# Fitting an antibody to an HMA domain

The surface this antibody Fv covers spans two helices, a loop and the neighbouring strands of an HMA domain-containing protein from Snodgrassella. Every structure and binding effect here is computed rather than measured.

Target sequence: MQMVQFKIDGMTCEGCARSVTSALQGSPGVETVAVNFATGLADVGFNESLTNIDTLKAAVEAAGFDVV

Starting antibody: VH: EVKLEESGGGLVQPGRSMKLSCVASGFTVSKNAANWVRQSPEKGLEWIAQIFGKDADYETYYSDSVKGRFTISRDDSKSSVYLQMKNLRSEDMGIYYCTWRLPYGYNWGQGTSVTVSS VL: DVVMTQTPLSLPVSLGDQASISCRSSQSHLDSDAESRFHWYLQKPGQSPKLLIHRASDLASGVPDRFSGSGSGTDFTLKISRVEAEDLGVYFCSQKYGYPLTFGGGTKLELK

A model of the two together, with the target as the first chain:
């Protein structure tokens, strides 16, 4: 399991944090997700044999947020 | 295969209303944000509106040029996003695209043409 | 709003030429990686725009490696090492630093 932290723009509400969490949890190979909407940080544990950082970024972006 | 199809464009008189639709297929839409972007000779590509998915309570954002006149909405049971346009002006004329970001990249529909003329 | 300025507006080429297209943003993104918010699109005649390069340098699926993108801060460049007929059309840059999303005015790549 690999760990990554994303800085996410546009996550200023409870629904926004829930949306980011849902996008990441729904991605194949994601094992853990912790999203803090106050800081804009998402901590993601994933199986690097099943997914990769760029795929996880794309899931967050598809939900409508920016990964910086 | 992902497909996006816009409809509802055409000729409309200034001050009147028009509703655009976009039907998406090939993916489950509820988690994804959708956008409308228009293209005109004078202004080029111009972002119009975004609507978030269900988990963000379908929150919406608008460009200043359309705020108060246009409403973006969606019906996930029909895999559709809409743009209700009220009080249309000549500057609203153009080709309107729905766009979605997906894991394979951004997808744009074919566009639907809106002509505003007396 | 962030204004994206593309140069040149028109780029006449012969097939096989190298081509270079520039895009400059009116504002620097303060605390964020500007590259992650910057994209290139190609619009062929009669078609909708299609994503060509995302996050300044990452080729979209199916885009040949004769395309490359680079840049940081406010200045971004798209290059084609050997222009082919299928590369002709209008190139747009874009950015998203919050709202609104904004696009460049386009660069038309056309035959001499």
């Amino acid at each position: 399991m690999q760990m990554v932290q994303f800085k996410i723009d546009g996550m200023t509400c409870e629904g926004c944090a829930r949306s980011v969490t849902s996008a990441l949890q729904g991605s194949p190979g994601v094992e853990t997700v912790a999203v803090n909407f106050a800081t804009g940080l998402a901590d993601v544990g994933f199986n690097e044999s099943l997914t990769n950082i760029d795929t996880l970024k794309a899931a967050v972006e598809a939900a409508g947020f920016d990964v910086v | 295969e992902v497909k996006l199809e816009e409809s509802g464009g055409g000729l409309v008189q200034p001050g009147r209303s028009m509703k655009l639709s976009c039907v998406a297929s090939g993916f489950t839409v509820s988690k994804n944000a959708a956008n409308w972007v228009r293209q005109s000779p004078e202004k080029g590509l111009e972002w119009i509106a975004q609507i978030f998915g269900k988990d963000a309570d379908y929150e919406t954002y608008y460009s200043d040029s359309v705020k108060g006149r246009f409403t973006i909405s969606r019906d996930d049971s029909k895999s559709s996003v809409y743009l209700q346009m009220k009080n249309l002006r000549s500057e609203d004329m153009g080709i309107y695209y729905c766009t979605w970001r997906l894991p394979y990249g951004y997808n744009w529909g074919q566009g639907t043409s809106v002509t505003v003329s007396s | 709003d962030v204004v994206m300025t593309q140069t040149p507006l028109s780029l006449p080429v012969s097939l096989g030429d190298q081509a270079s297209i520039s895009c400059r943003s009116s504002q620097s993104h303060l605390d964020s990686d500007a590259e992650s918010r910057f994209h290139w699109y190609l619009q062929k005649p009669g078609q909708s725009p299609k994503l060509l390069i995302h996050r300044a340098s990452d080729l979209a699926s199916g885009v040949p490696d004769r395309f490359s993108g680079s840049g940081s801060g406010t200045d971004f460049t798209l290059k084609i090492s050997r222009v082919e007929a299928e590369d002709l059309g209008v190139y747009f840059c874009s950015q998203k630093y919050g709202y609104p999303l904004t696009f460049g005015g386009g660069t038309k790549l056309e035959l001499k």

Numbering runs sequentially along each chain. Antibody residues carry a VH or VL label, and unlabelled residues belong to the target. Each step starts from the best design so far and is compared with it.

## VH CDR2 and the target helices

Q: VH Asp55 rests against Arg18, Ser19 and Ser22, hydrogen-bonding to Ser22 and, through backbone, to Arg18. Is the VH Asp55Ser variant predicted to be the better binder?

A: No, it is predicted worse. Serine keeps the hydrogen bonds but lies snugly only against Ser19, so the lost packing may matter here.

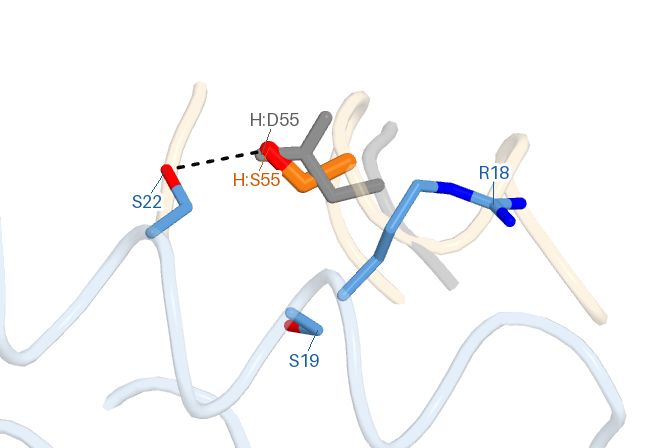
VH Asp55Ser, with the old side chain gray, the new one orange, and target Arg18, Ser19 and Ser22 blue. Only one of the repeated predictions is pictured each time, with dashes for its possible hydrogen bonds; the description keeps to bonds found in a majority of the models.

Q: VH Asn32 grazes Ala62 and Ala63, VH Asp55 sits as before, and VL Ser32 touches Val68. Is combining VH Asn32Thr, VH Asp55Leu and VL Ser32Lys harmful or helpful?

A: Harmful, the prediction suggests. Threonine settles against Ala62, but leucine loses the Ser22 hydrogen bond, the new lysine leaves Val68, and VL Lys96 stops packing against Asp66. No single swap can be blamed.

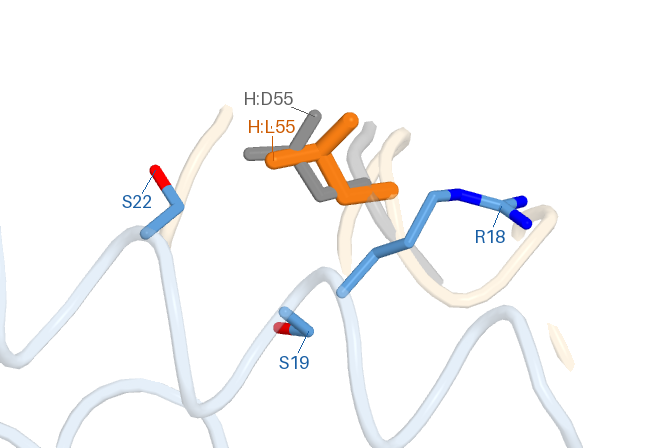
VH Asp55Leu beside target Arg18, Ser19 and Ser22.

Q: VH Gly53 makes no lasting contact with the target. Could VH Gly53Leu boost binding?

A: Yes, a boost is predicted, and the swap is kept. Leucine reaches Ala63, probably burying nonpolar surface that glycine leaves uncovered.

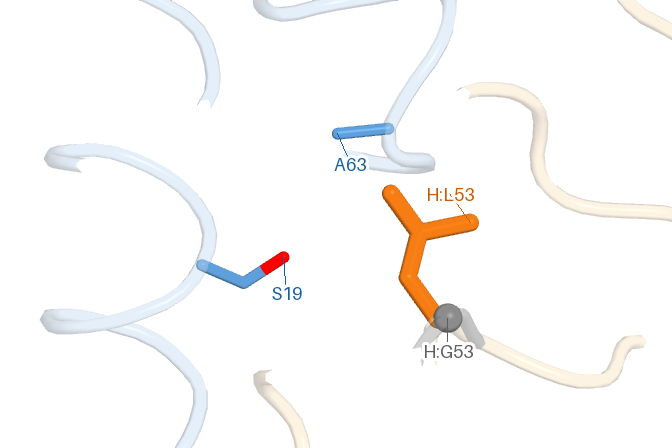
VH Gly53Leu beside target Ser19 and Ala63.

Q: VH Asp55 now leans on Arg18 and Ser19, with its hydrogen bonds intact. Is VH Asp55Ser favourable or unfavourable in this setting?

A: Neither; it looks neutral in the model and is not kept. Serine trades the Ser22 hydrogen bond for one to Ser19, perhaps offsetting its lost packing against Arg18.

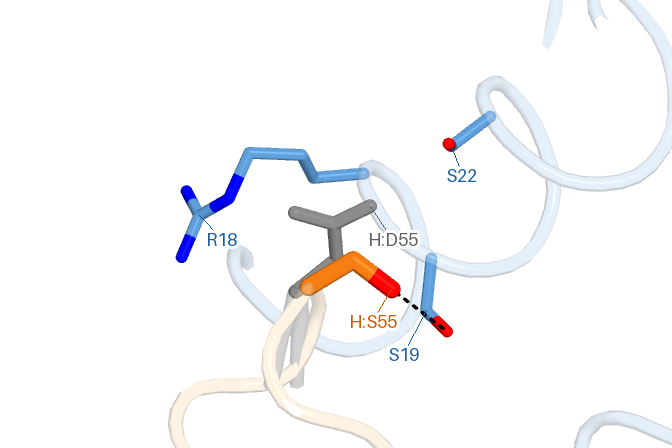
VH Asp55Ser beside target Arg18, Ser19 and Ser22.

Q: VH Leu53 covers Ala63, VH Asp55 bonds to Arg18 and Ser22, and VL Arg37 touches Val68 while forming a salt bridge with Asp9. How does a variant with VH Leu53Ile, VH Asp55Glu and VL Arg37Leu fare?

A: It is predicted to fare far worse. Isoleucine shifts to Ser19, glutamate loses the Ser22 hydrogen bond, and the new leucine meets Asp66 and Val68 but cannot pair with Asp9. These losses plausibly outweigh the packing gained elsewhere, at Ala58 and Val68.

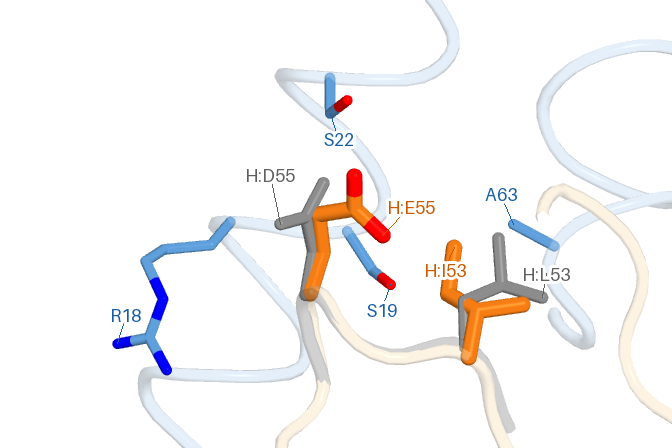
VH Asp55Glu and VH Leu53Ile with target Arg18, Ser19, Ser22 and Ala63.

## VH CDR3 and the acidic patch

Q: VH Tyr104 only brushes Asp54 and Thr55. Would VH Tyr104Phe be expected to raise or lower binding?

A: Neither; binding would likely be unchanged, and tyrosine stays. Phenylalanine just skims Ala58, suggesting that the hydroxyl contributes little.

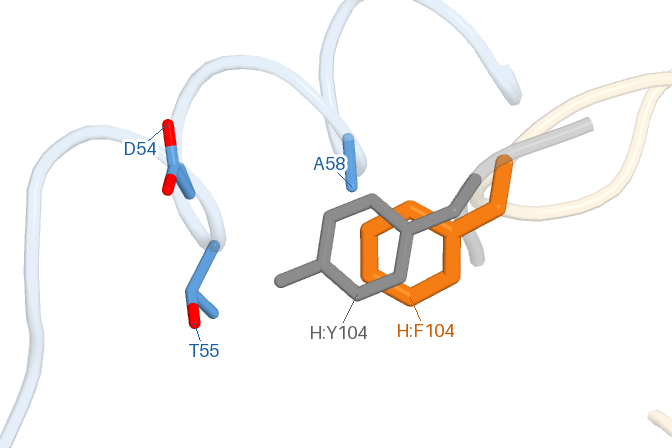
VH Tyr104Phe near target Asp54, Thr55 and Ala58.

Q: VH Arg101 lies along Glu61 and Ala62 and forms salt bridges with Glu61 and Asp66. Is VH Arg101Phe predicted to give the better binder?

A: No, a worse one is predicted. The ring preserves the packing but has no charge, which this acidic patch seems to reward.

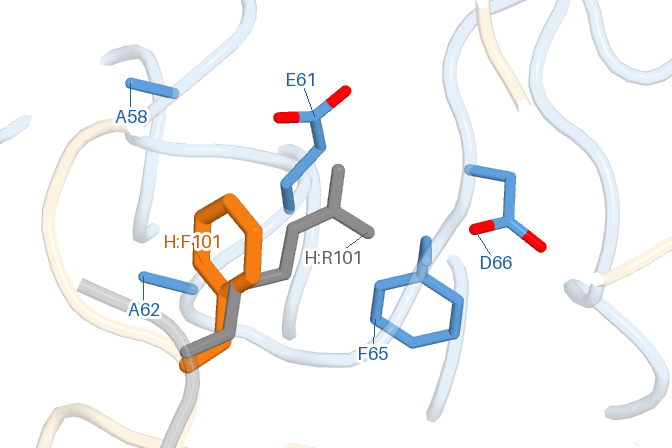
VH Arg101Phe with target Ala58, Glu61, Ala62, Phe65 and Asp66.

## VH CDR2 between Ser19 and Phe65

Q: VH Leu53 sits against the methyl group of Ala63. Is VH Leu53His harmful or helpful?

A: Very harmful, by prediction. Histidine hydrogen-bonds to Ser19 and the Ala63 backbone, and contacts appear elsewhere, but the backbone bond between VH Ala33 and Ala62 disappears. Polar bonds must compete with water, so they may be poor payment for a nonpolar fit.

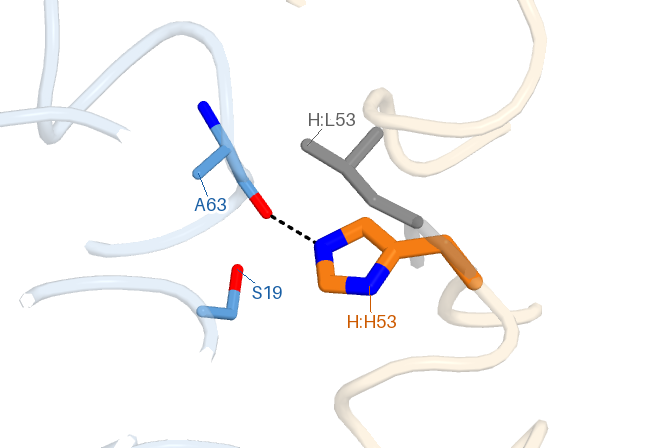
VH Leu53His beside target Ser19 and Ala63.

Q: VH Ala56 lightly touches Gly15, Cys16 and Ser19. Could VH Ala56Ser strengthen binding?

A: No, it is expected to reduce binding. Serine gains hydrogen bonding to Ser19, so the contacts do not explain the loss.

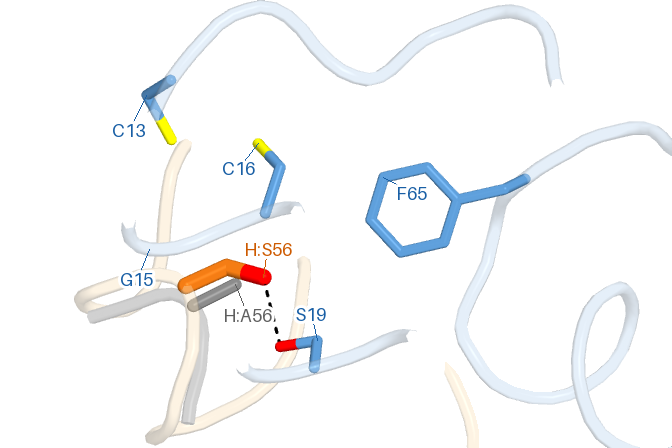
VH Ala56Ser among target Cys13, Gly15, Cys16, Ser19 and Phe65.

Q: VH Phe52 presses on the loop residues Gly64 and Phe65. Is VH Phe52Leu favourable or unfavourable?

A: Favourable, as modelled, and it joins the best design so far. Leucine retains only the Phe65 contact. A smaller, more flexible side chain may fit the loop more easily, though the contacts alone do not show why.

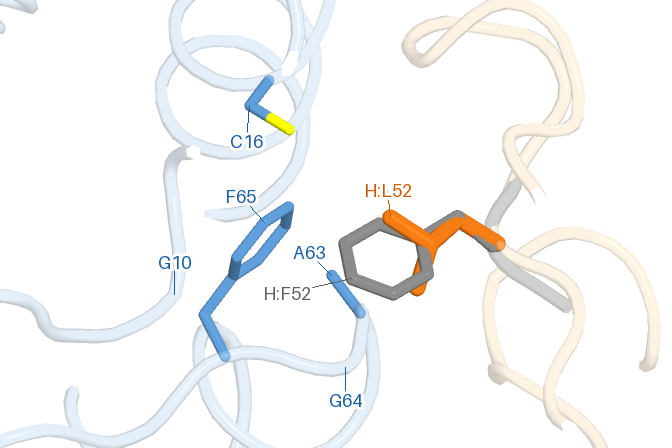
VH Phe52Leu with target Gly10, Cys16, Ala63, Gly64 and Phe65.

## The VL loops and their VH partners

Q: VH Asp55 bonds to Arg18 and Ser22 and touches Ser19, while VL Phe38 and VL Tyr97 have no stable target contact. How does the combination of VH Asp55Ser, VL Phe38Leu and VL Tyr97Val fare?

A: It fares about equally in the prediction and is set aside. Serine again bonds to Ser19 in place of Ser22, and neither new VL side chain engages the target.

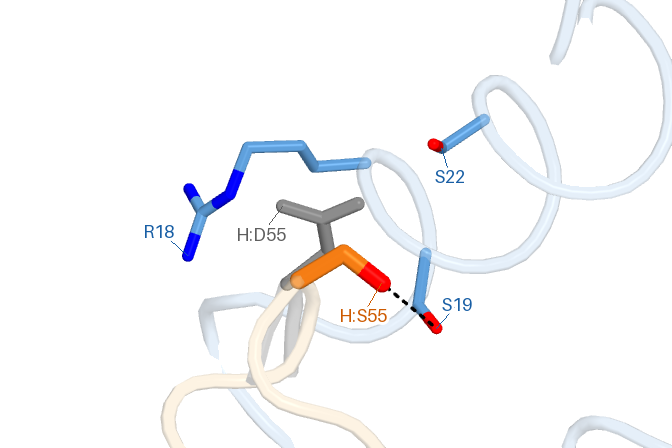
VH Asp55Ser beside target Arg18, Ser19 and Ser22.

Q: VH Arg101 pairs with Glu61 and Asp66, and VL Arg37 with Asp9, which VL Gly98 grazes. Would VH Arg101Tyr, VL Arg37His and VL Gly98Ser together be expected to raise or lower binding?

A: Lower it, most likely. Tyrosine hydrogen-bonds to Glu61 and histidine to the Val67 backbone, while serine finds no partner. Losing the arginines' salt bridges is a plausible cause, although the swaps are not separated here.

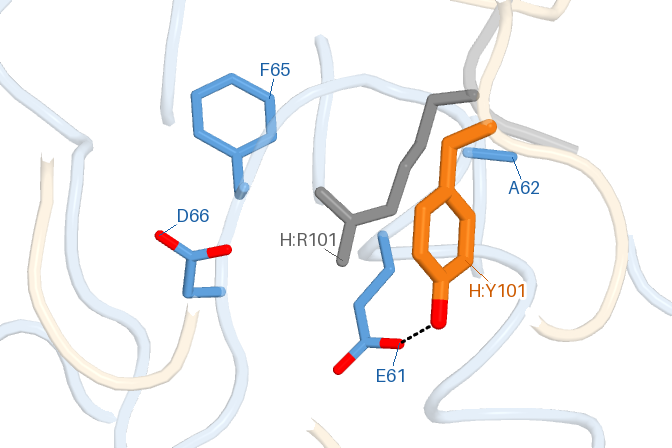
VH Arg101Tyr with target Glu61, Ala62, Phe65 and Asp66.

## Around Ala62, Ala63 and the neighbouring helix

Q: VH Leu53 still rests on Ala63. Is the VH Leu53Val variant predicted to bind better?

A: No, it is predicted worse. Valine merely brushes Ser19. It is also nonpolar, but seems too short to reach Ala63.

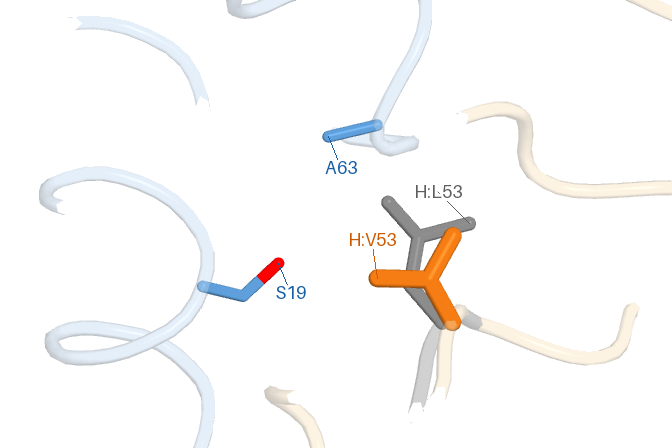
VH Leu53Val beside target Ser19 and Ala63.

Q: VH Asn32 skims Ala62, VH Leu53 covers Ala63, and VH Asp55 bonds to Arg18 and Ser22. Is combining VH Asn32Thr, VH Leu53Gly and VH Asp55Leu harmful or helpful?

A: Strongly harmful to predicted binding. Threonine adds no firm contact, glycine abandons Ala63, and the new leucine cannot hydrogen-bond to Ser22. Undoing the earlier gain at VH position 53 probably accounts for part of the drop.

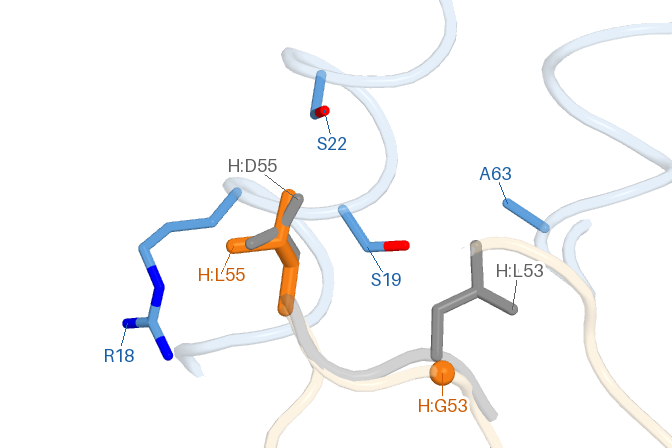
VH Asp55Leu and VH Leu53Gly with target Arg18, Ser19, Ser22 and Ala63.

Q: VH Asp55 still meets Arg18, Ser19 and Ser22, whereas VL Asp58 and VL Pro100 have no regular target partner. Could VH Asp55Ser, VL Asp58Asn and VL Pro100Thr together boost binding?

A: Yes, they are predicted to, and all three are carried forward. Serine bonds to Ser19. The new VL residues stay off the target, yet VL Arg37 and VL Lys96 now pack against Asp66, and the lysine bonds to the Gly64 backbone. Since the serine alone brings no gain in earlier steps, the VL swaps may help indirectly by repositioning the loops.

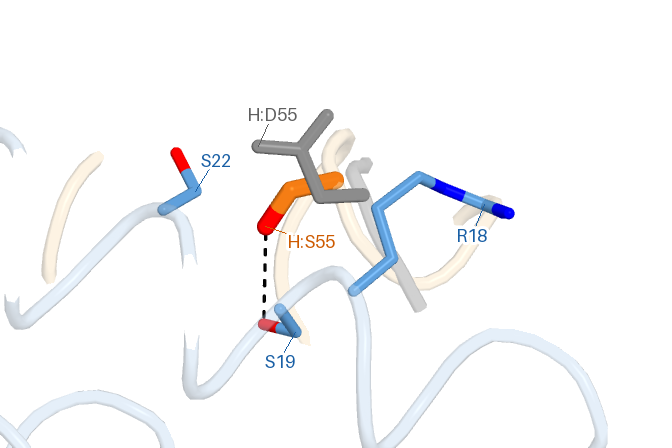
VH Asp55Ser beside target Arg18, Ser19 and Ser22.

Q: VH Ala33 shares a backbone-to-backbone hydrogen bond with Ala62. Is VH Ala33Val favourable or unfavourable?

A: Highly unfavourable, as computed. Valine keeps that bond and adds contact with Ala63 and Gly64, but VL Lys96 loses its packing against Asp66. The branched side chain may crowd a tight spot and nudge the partners apart.

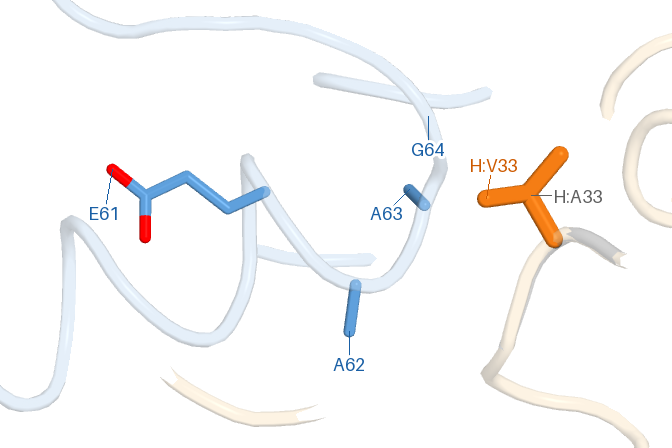
VH Ala33Val with target Glu61, Ala62, Ala63 and Gly64.

## The whole interface

The best design overall carries VH Phe52Leu, VH Gly53Leu, VH Asp55Ser, VL Asp58Asn and VL Pro100Thr. It is predicted to bind far better than the starting antibody, with a confidently modelled interface.

Final sequence: VH: EVKLEESGGGLVQPGRSMKLSCVASGFTVSKNAANWVRQSPEKGLEWIAQILLKSADYETYYSDSVKGRFTISRDDSKSSVYLQMKNLRSEDMGIYYCTWRLPYGYNWGQGTSVTVSS VL: DVVMTQTPLSLPVSLGDQASISCRSSQSHLDSDAESRFHWYLQKPGQSPKLLIHRASNLASGVPDRFSGSGSGTDFTLKISRVEAEDLGVYFCSQKYGYTLTFGGGTKLELK

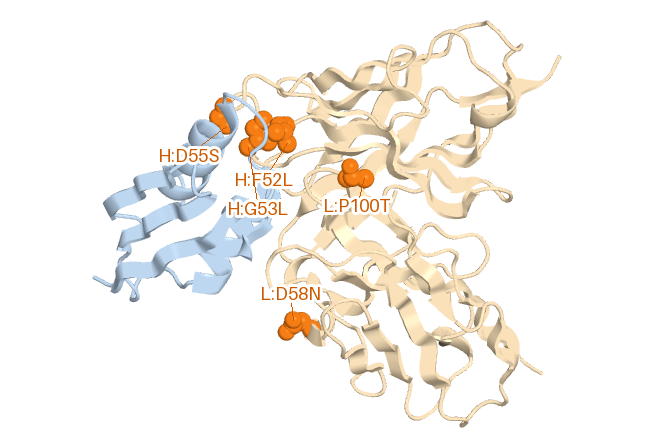
The final complex, with the target pale blue, the antibody pale orange, and side chains that differ from the start as orange spheres.

The predictions favor a closely fitted nonpolar centre, with VH Leu52 on Phe65, VH Leu53 on Ala63, and a small VH Ala33 where the backbone meets Ala62. Beside it, they favor positive charges facing the target's acids: VH Arg101 and VL Lys96 at Asp66, VL Arg37 at Asp9, and VL Arg55 at Glu61. Of these, only VH Arg101 is tested by itself.

Along the other helix, VH Asp57 pairs with Arg18, and VH position 55 suits a short hydrogen-bonding residue, aspartate or serine depending on its surroundings. The predictions argue against glycine, valine or histidine at VH position 53, valine at VH position 33, serine at VH position 56, and uncharged replacements for VH Arg101. Added contacts alone are no guarantee of better predicted binding.